Client: The target is a Sushi domain of human complement decay-accelerating factor: RSCEVPTRLNSASLKQPYITQNYFPVGTVVEYECRPGYRREPSLSPKLTCLQNLKWSTAVEFCKK

My starting antibody Fv is: VH: QITLKESGPTLVKPTQTLTLTCTFSGFSLDTIIVYGSWIRQPPGKALEWLASIRRSDKEDNNPSLKSRLTVTKDTSKNQVVLTMTNMDPVDTATYYCARQIYMKRGQLTIDIWGQGTLVTVSS VL: DIQMTQSPSSLSTSVGDRVTITCRASQDIFFEVAWYQQKPGKAPKLLIYAADNLQSGVASRFSGSGSGTDFTFTISSLQPEDVATYFCQQTFSDSPTFGQGTKLEIK

Computed backbone of the complex, before any changes:
């Protein structure tokens, strides 16, 4: 069982090595990095987890200009 | 080695329902993150995305055509099926199925297209 | 709905020339654009994804650039086999729309 593609973020993209991964089983943790021109907001998590219901954990825009 | 083939009628009368089947070969719809997609192109005109279906069976439909489109999937047959209701002569186009896969930098992109099938809608 | 405005609509140029085609998105799509080549009577073929990534097996004379709303597709030296219509597509939203195409011909 696998989650769909990781949640799209406007200001962040998936980090290596996760950008080559095509299968995300339950418990998988992926990490994002800020797109060029954006800075990380330190209090917000750059990670998502594939949950038992096959949804990604709640995604927030952790990057801002 | 990997192929997508559209099948179904090439001539449809106005008001009829079009059903097209896309058969995937060389990979399985249930073993990788892949969307099945349908795109059409009227003769001499631009490409128009119609709909996609996810591995989870969630559909995304072109909002201008949403009430007319249904996409289903049969993973045991490795097939994606487009149903489009109330066909009109303006719907005459080549219909392509396509594979959207998860590419570098976390985006879904069409990497392989079927050969396409021309569907003519006329009396 | 994200609109992709492609220019020019047609272009006629000589073998060996540099070709530039542009695509503008109606909103910020970051890097999420793909470029396709469609030869007459054939299905489209993916050339460029994520704005500047060359698809495997595609000739190095093809390239892409841009971010945000403005994107450029370039053929560094036009070859006879490059006669085709070229399309951009935004891949940012769940409704991935195409540009209207650029028909490229050789003088």
């Amino acid at each position: 069982r696998s989650c769909e593609v990781p949640t799209r973020l406007n200001s962040a993209s998936l980090k290596q090595p996760y950008i080559t991964q095509n299968y995300f089983p339950v418990g998988t943790v992926v990490e994002y990095e800020c797109r060029p021109g954006y800075r990380r907001e330190p209090s917000l998590s750059p990670k998502l987890t594939c949950l038992q219901n096959l949804k990604w954990s709640t995604a927030v825009e952790f990057c801002k200009k | 080695q990997i192929t997508l083939k559209e099948s179904g009628p090439t001539l449809v009368k106005p008001t009829q329902t079009l059903t097209l089947t896309c058969t995937f070969s060389g990979f399985s719809l249930d073993t990788i993150i892949v969307y099945g997609s349908w795109i059409r192109q009227p003769p001499g005109k631009a490409l128009e995305w119609l709909a996609s279906i996810r591995r989870s069976d969630k559909e995304d439909n072109n909002p201008s055509l949403k009430s007319r489109l249904t996409v289903t999937k049969d993973t045991s047959k490795n097939q994606v099926v487009l149903t489009m209701t109330n066909m009109d002569p303006v719907d005459t186009a080549t219909y392509y199925c396509a594979r959207q896969i998860y590419m570098k930098r976390g985006q879904l992109t069409i990497d392989i297209w079927g050969q396409g099938t021309l569907v003519t809608v006329s009396s | 709905d994200i609109q992709m405005t492609q220019s020019p609509s047609s272009l006629s140029t000589s073998v060996g020339d540099r070709v530039t085609i542009t695509c503008r998105a109606s909103q910020d799509i970051f890097f999420e654009v793909a470029w396709y080549q469609q030869k007459p009577g054939k299905a489209p073929k993916l050339l460029i994804y994520a704005a500047d990534n060359l698809q495997s097996g595609v000739a190095s004379r093809f390239s892409g650039s841009g971010s945000g709303t403005d994107f450029t597709f370039t053929i560094s030296s036009l070859q006879p086999e490059d006669v085709a219509t070229y399309f951009c597509q935004q891949t940012f939203s769940d409704s991935p729309t195409f540009g209207q195409g650029t028909k490229l011909e050789i003088k």

What is the site like?

Consultant: Mostly loops, with a little helix and strand, mixing charged, polar and hydrophobic side chains. Every structure and outcome we discuss is computed, not measured. Numbering is sequential along each chain; binder residues carry VH or VL, and the rest are the target's.

Client: The start has no reliable pose, so no contacts to go on. Is the VH I33R/G106N mutant a stronger binder?

Consultant: Yes, predicted stronger, and it becomes the baseline. VH Arg33 hydrogen-bonds to the Ile19 backbone and rests against Asn22, while VH Asn106 touches Ile19. Arginine's long, polar reach may anchor the pose, though the edits come together.

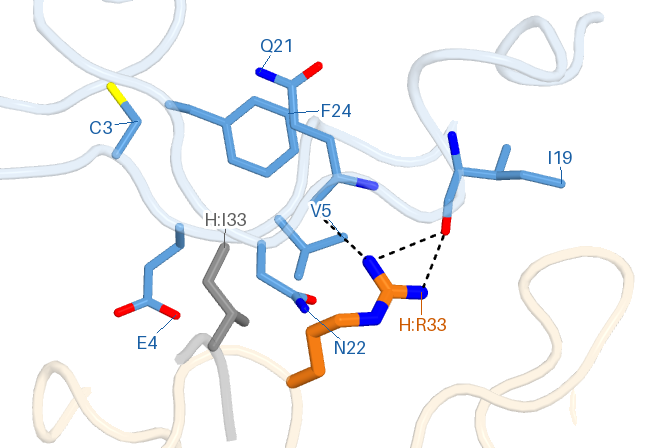
VH I33R near Ile19 and Asn22, with the old side chain gray, the new one orange and target residues blue. Each close-up shows one of several predicted models, with close polar atoms joined by dashes; the discussion ignores those that don't recur across predictions.

Client: VH Tyr102 lies against Val5. What's the effect of Y102F?

Consultant: Neutral, by prediction. Phenylalanine keeps that contact, so the hydroxyl seems dispensable here. The baseline stays.

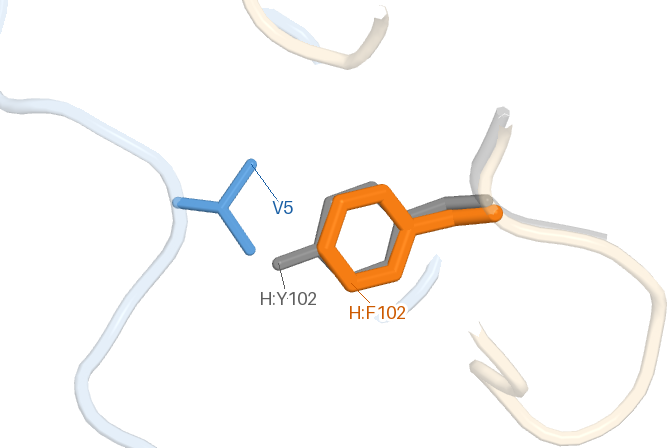
VH Y102F beside Val5.

Client: VH Ile32 touches Glu4 and Asn22. Evaluate I32V: better, worse or equivalent?

Consultant: Equivalent in the model, so it isn't kept. Valine holds Glu4 but loses Asn22; small shifts elsewhere may compensate.

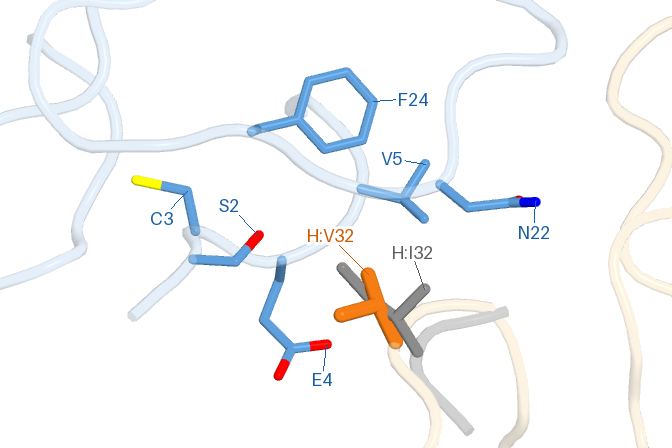
VH I32V near Glu4 and Asn22.

Client: VL Phe92 makes a backbone hydrogen bond to Arg8 and touches Asn10. Might you tell me whether F92Q weakens binding?

Consultant: Not weaker, just equivalent, as predicted; the baseline stands. Glutamine keeps the Arg8 bond and adds one to the Asn10 backbone, perhaps offsetting the lost ring.

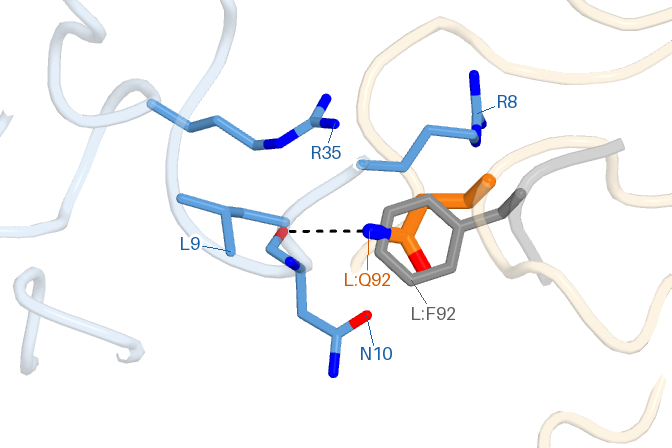
VL F92Q near Arg8 and Asn10.

Client: VH Arg33 engages Asn22 and the Ile19 backbone. Does R33V hurt?

Consultant: Yes, it hurts predicted binding, and no dependable pose remains. Valine's side chain is short and cannot donate that hydrogen bond, which probably explains it. Arginine stays.

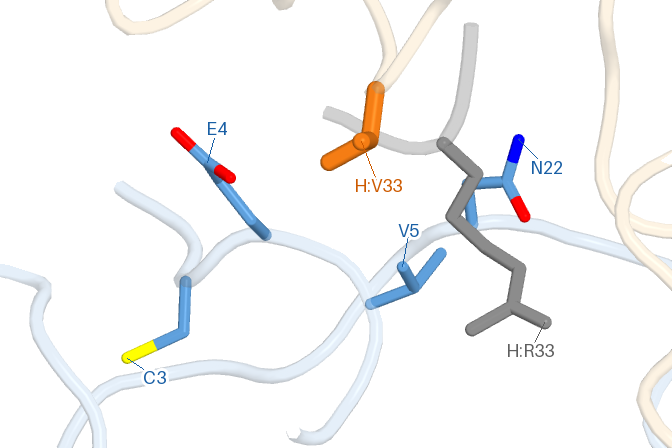
VH R33V near Val5 and Asn22, with the old binder laid onto the new pose.

Client: Back to VL Phe92, against Arg8 and Asn10. Up, down or flat after F92Y?

Consultant: Down, computationally, so it is dropped. The pose becomes uncertain, leaving no contacts to explain why an added hydroxyl matters.

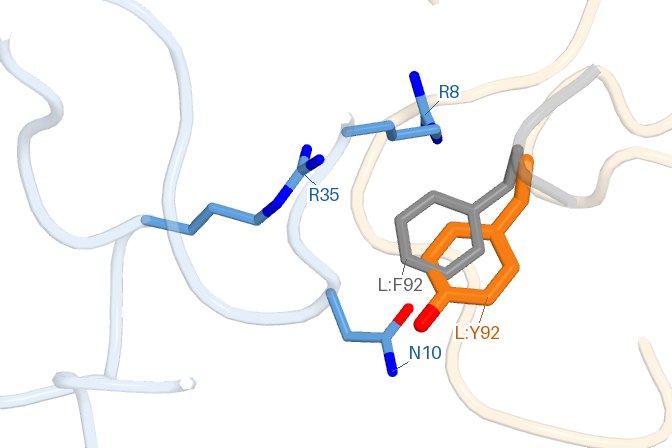
VL F92Y near Arg8, Asn10 and Arg35.

Client: VH Asn106 touches Ile19, and VL Phe92 still meets Arg8 and Asn10. Is VH N106W/VL F92L stronger than the baseline?

Consultant: No, predicted equivalent, and not adopted. Tryptophan spreads over Val5, Pro6, Leu14 and Ile19, while leucine keeps only the Arg8 backbone bond. Hydrogen bonds from VH Arg33 to Ile19 and VH Ser56 to Glu4 disappear, possibly cancelling the extra burial.

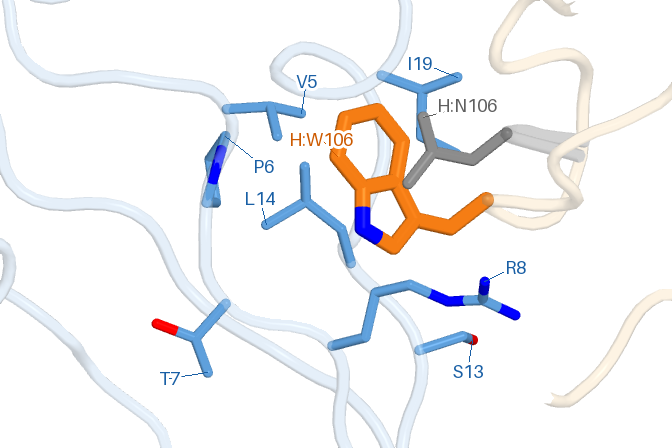
VH N106W among Val5, Pro6, Leu14 and Ile19.

Client: VL Asp52 has no lasting contact, unlike VL Phe92 with Arg8 and Asn10. What does VL D52T/F92L do?

Consultant: Positive, slightly, in the prediction; both edits enter the baseline. Threonine makes no lasting contact either, leucine retains the Arg8 bond, and VH Ile32 picks up Val5. These contacts don't clearly explain the gain.

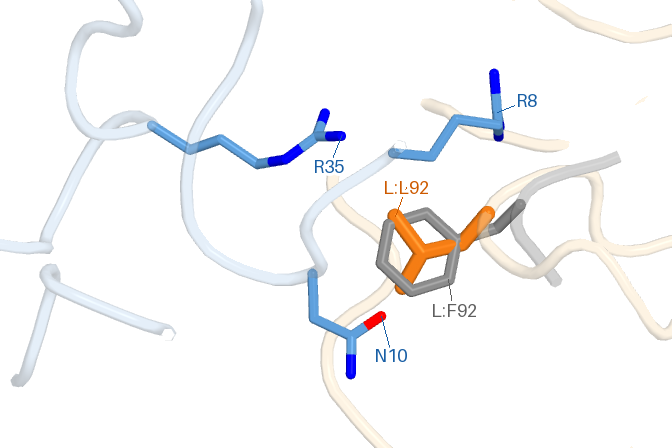
VL F92L near Arg8 and Asn10.

Client: VH Arg33 now touches Val5 and bonds to Ile19, while VL Leu92 bonds to Arg8. Evaluate VH R33I/VL L92F: better, worse or equivalent?

Consultant: A worse predicted binder, with no settled pose, so neither reversion stays. Losing arginine is the likelier cause: VH R33V also unsettles the pose, whereas the previous baseline accommodates VL Phe92.

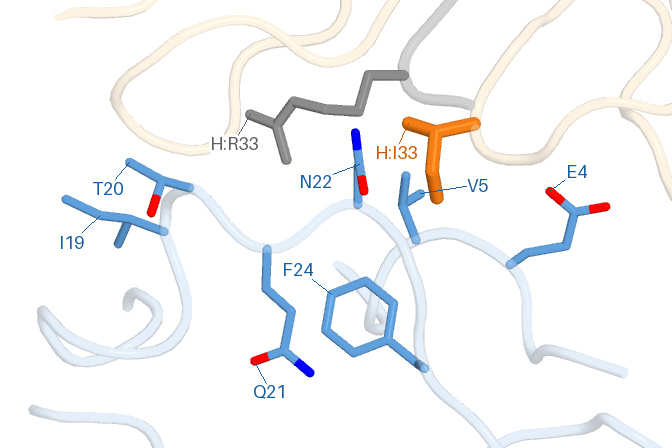
VH R33I near Val5, Ile19 and Asn22.

Client: VH Asp57 and VH Lys104 lack steady contacts, and VL Glu32 forms a salt bridge with Arg35. I wonder whether VH D57G/K104N with VL E32D weakens binding.

Consultant: Not weaker; predicted stronger, in fact, and all three carry forward. VH Gly57 has no steady partner, VH Asn104 meets Ile19, and VL Asp32 keeps the bridge on a shorter side chain. The new Ile19 contact may help, although VH Asn106 loses its own, and no edit can be singled out.

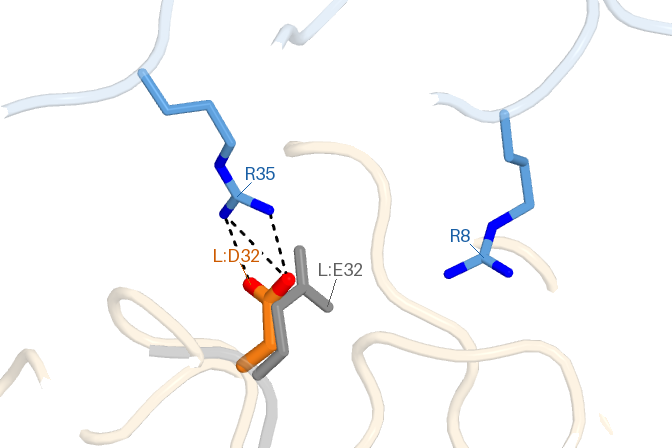
VL E32D near Arg8 and Arg35.

Client: VH Arg55 pairs with the charge of Glu4, and VH Tyr102 leans on Val5 and Arg8. Does R55E/Y102L hurt?

Consultant: Yes, modelled binding suffers, so the baseline holds. Leucine keeps both contacts, but glutamate only grazes Glu4. Putting like charges together is a plausible cause, even though VH Arg54 takes over the salt bridge; losing the aromatic ring could also contribute.

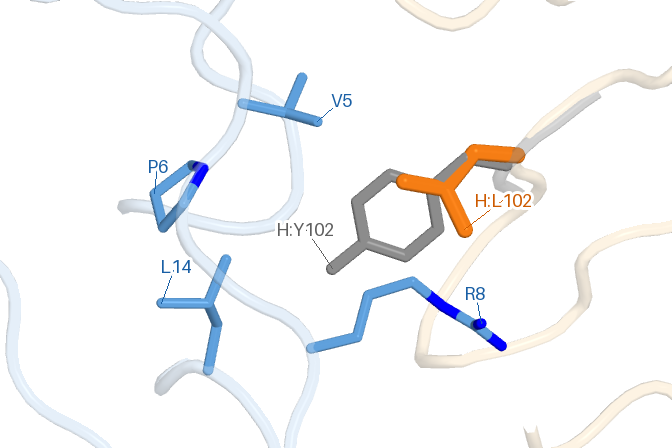
VH Y102L near Val5 and Arg8.

Client: VH Arg105 just brushes Ile19 and Arg35. Up, down or flat after R105L?

Consultant: Up, by a large predicted margin, making this the baseline. Leucine nestles among Val5, Leu14, Ile19 and Phe24, and its backbone hydrogen-bonds with that of Ile19. This hydrophobic patch probably welcomes a nonpolar side chain, whereas burying arginine's charge would be costly.

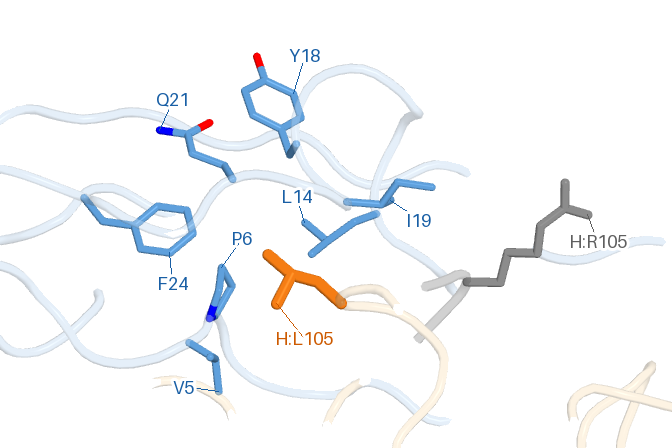
VH R105L among Val5, Leu14, Ile19 and Phe24, with the old binder laid onto the new pose.

Client: VH Tyr102 touches Val5 and Arg8; VH Asn106 now sits against Ser13 and Leu14, bonding to the latter's backbone. Is Y102F/N106Q stronger?

Consultant: No, far weaker by prediction, and it is discarded. Phenylalanine keeps its contacts, but glutamine shifts to Arg8, and the VH Arg55 salt bridge with Glu4 breaks. Since VH Y102F alone is neutral on an earlier baseline, I suspect the longer amide fits poorly beside Leu14.

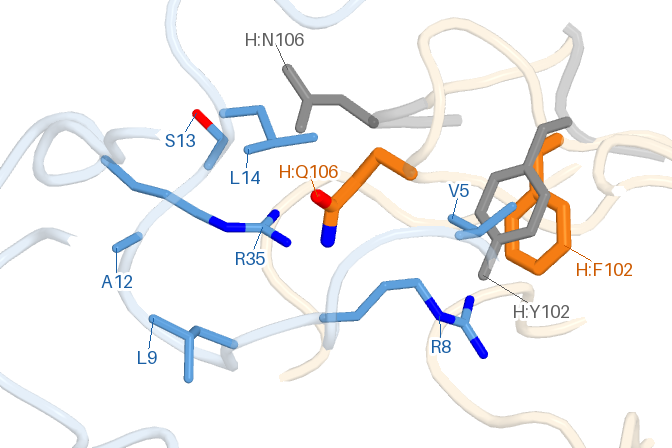
VH Y102F/N106Q near Val5, Arg8, Ser13 and Leu14.

Client: VH Ile32 contacts Glu4, Asn22 and Phe24, and VH Asn104 contacts Ile19. The effect of I32T/N104I?

Consultant: Negative, strongly so in the model, and neither edit is kept. No trustworthy pose emerges. Threonine may weaken the nonpolar packing, or branched isoleucine may disturb CDR-H3; the two can't be separated.

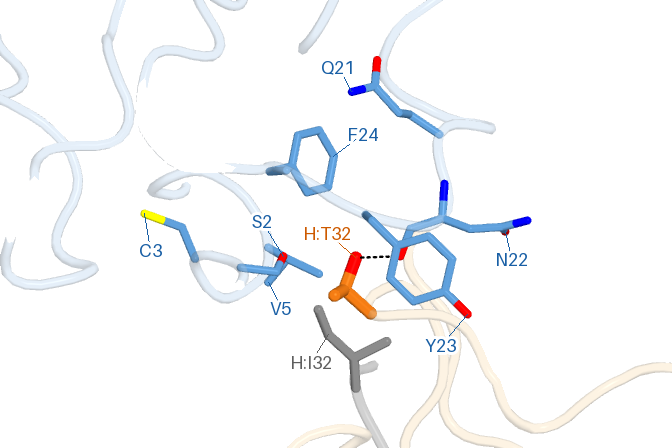
VH I32T near Asn22 and Phe24.

Client: Which design comes out best overall?

Consultant: The one carrying VH I33R/D57G/K104N/R105L/G106N and VL E32D/D52T/F92L. It is predicted to bind far better than the start, with a confidently modelled interface: VH: QITLKESGPTLVKPTQTLTLTCTFSGFSLDTIRVYGSWIRQPPGKALEWLASIRRSGKEDNNPSLKSRLTVTKDTSKNQVVLTMTNMDPVDTATYYCARQIYMNLNQLTIDIWGQGTLVTVSS VL: DIQMTQSPSSLSTSVGDRVTITCRASQDIFFDVAWYQQKPGKAPKLLIYAATNLQSGVASRFSGSGSGTDFTFTISSLQPEDVATYFCQQTLSDSPTFGQGTKLEIK

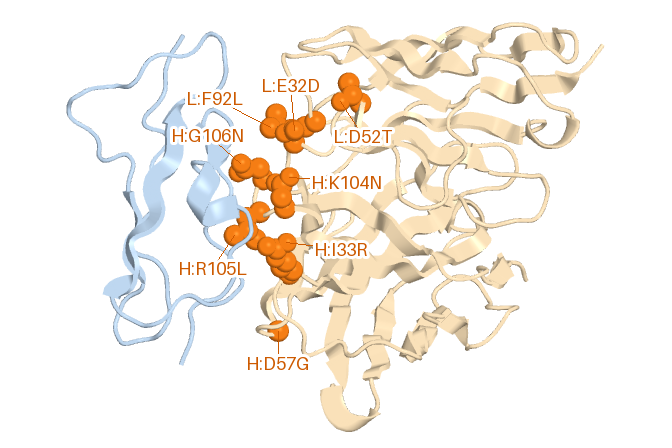
The whole final complex, target pale blue and binder pale orange, with side chains that differ from the start as orange spheres.

Client: So what does this target want from a binder?

Consultant: The predictions favor a hydrophobic center ringed by polar contacts. Leucine at VH 105 covers Val5, Leu14, Ile19 and Phe24. Arginine at VH 33 reaches the backbone of Ile19 and Thr20, and a short amide at VH 106 reaches that of Leu14. VH Ile32, VH Tyr102 and VH Asn104 add packing, as does VL Phe30 against Arg35 and Tyr38.

Opposite charges complete the interface: VH Arg55 with Glu4, VL Asp32 with Arg35, and VL Asp94 with Arg8. VL 92 bonds through its backbone and tolerates leucine, phenylalanine or glutamine.

The predictions disfavor tyrosine at VL 92, valine or isoleucine at VH 33, and arginine at VH 105. With less certainty, because these edits come in pairs, they also caution against an acid at VH 55, a longer amide at VH 106, and threonine at VH 32 together with isoleucine at VH 104.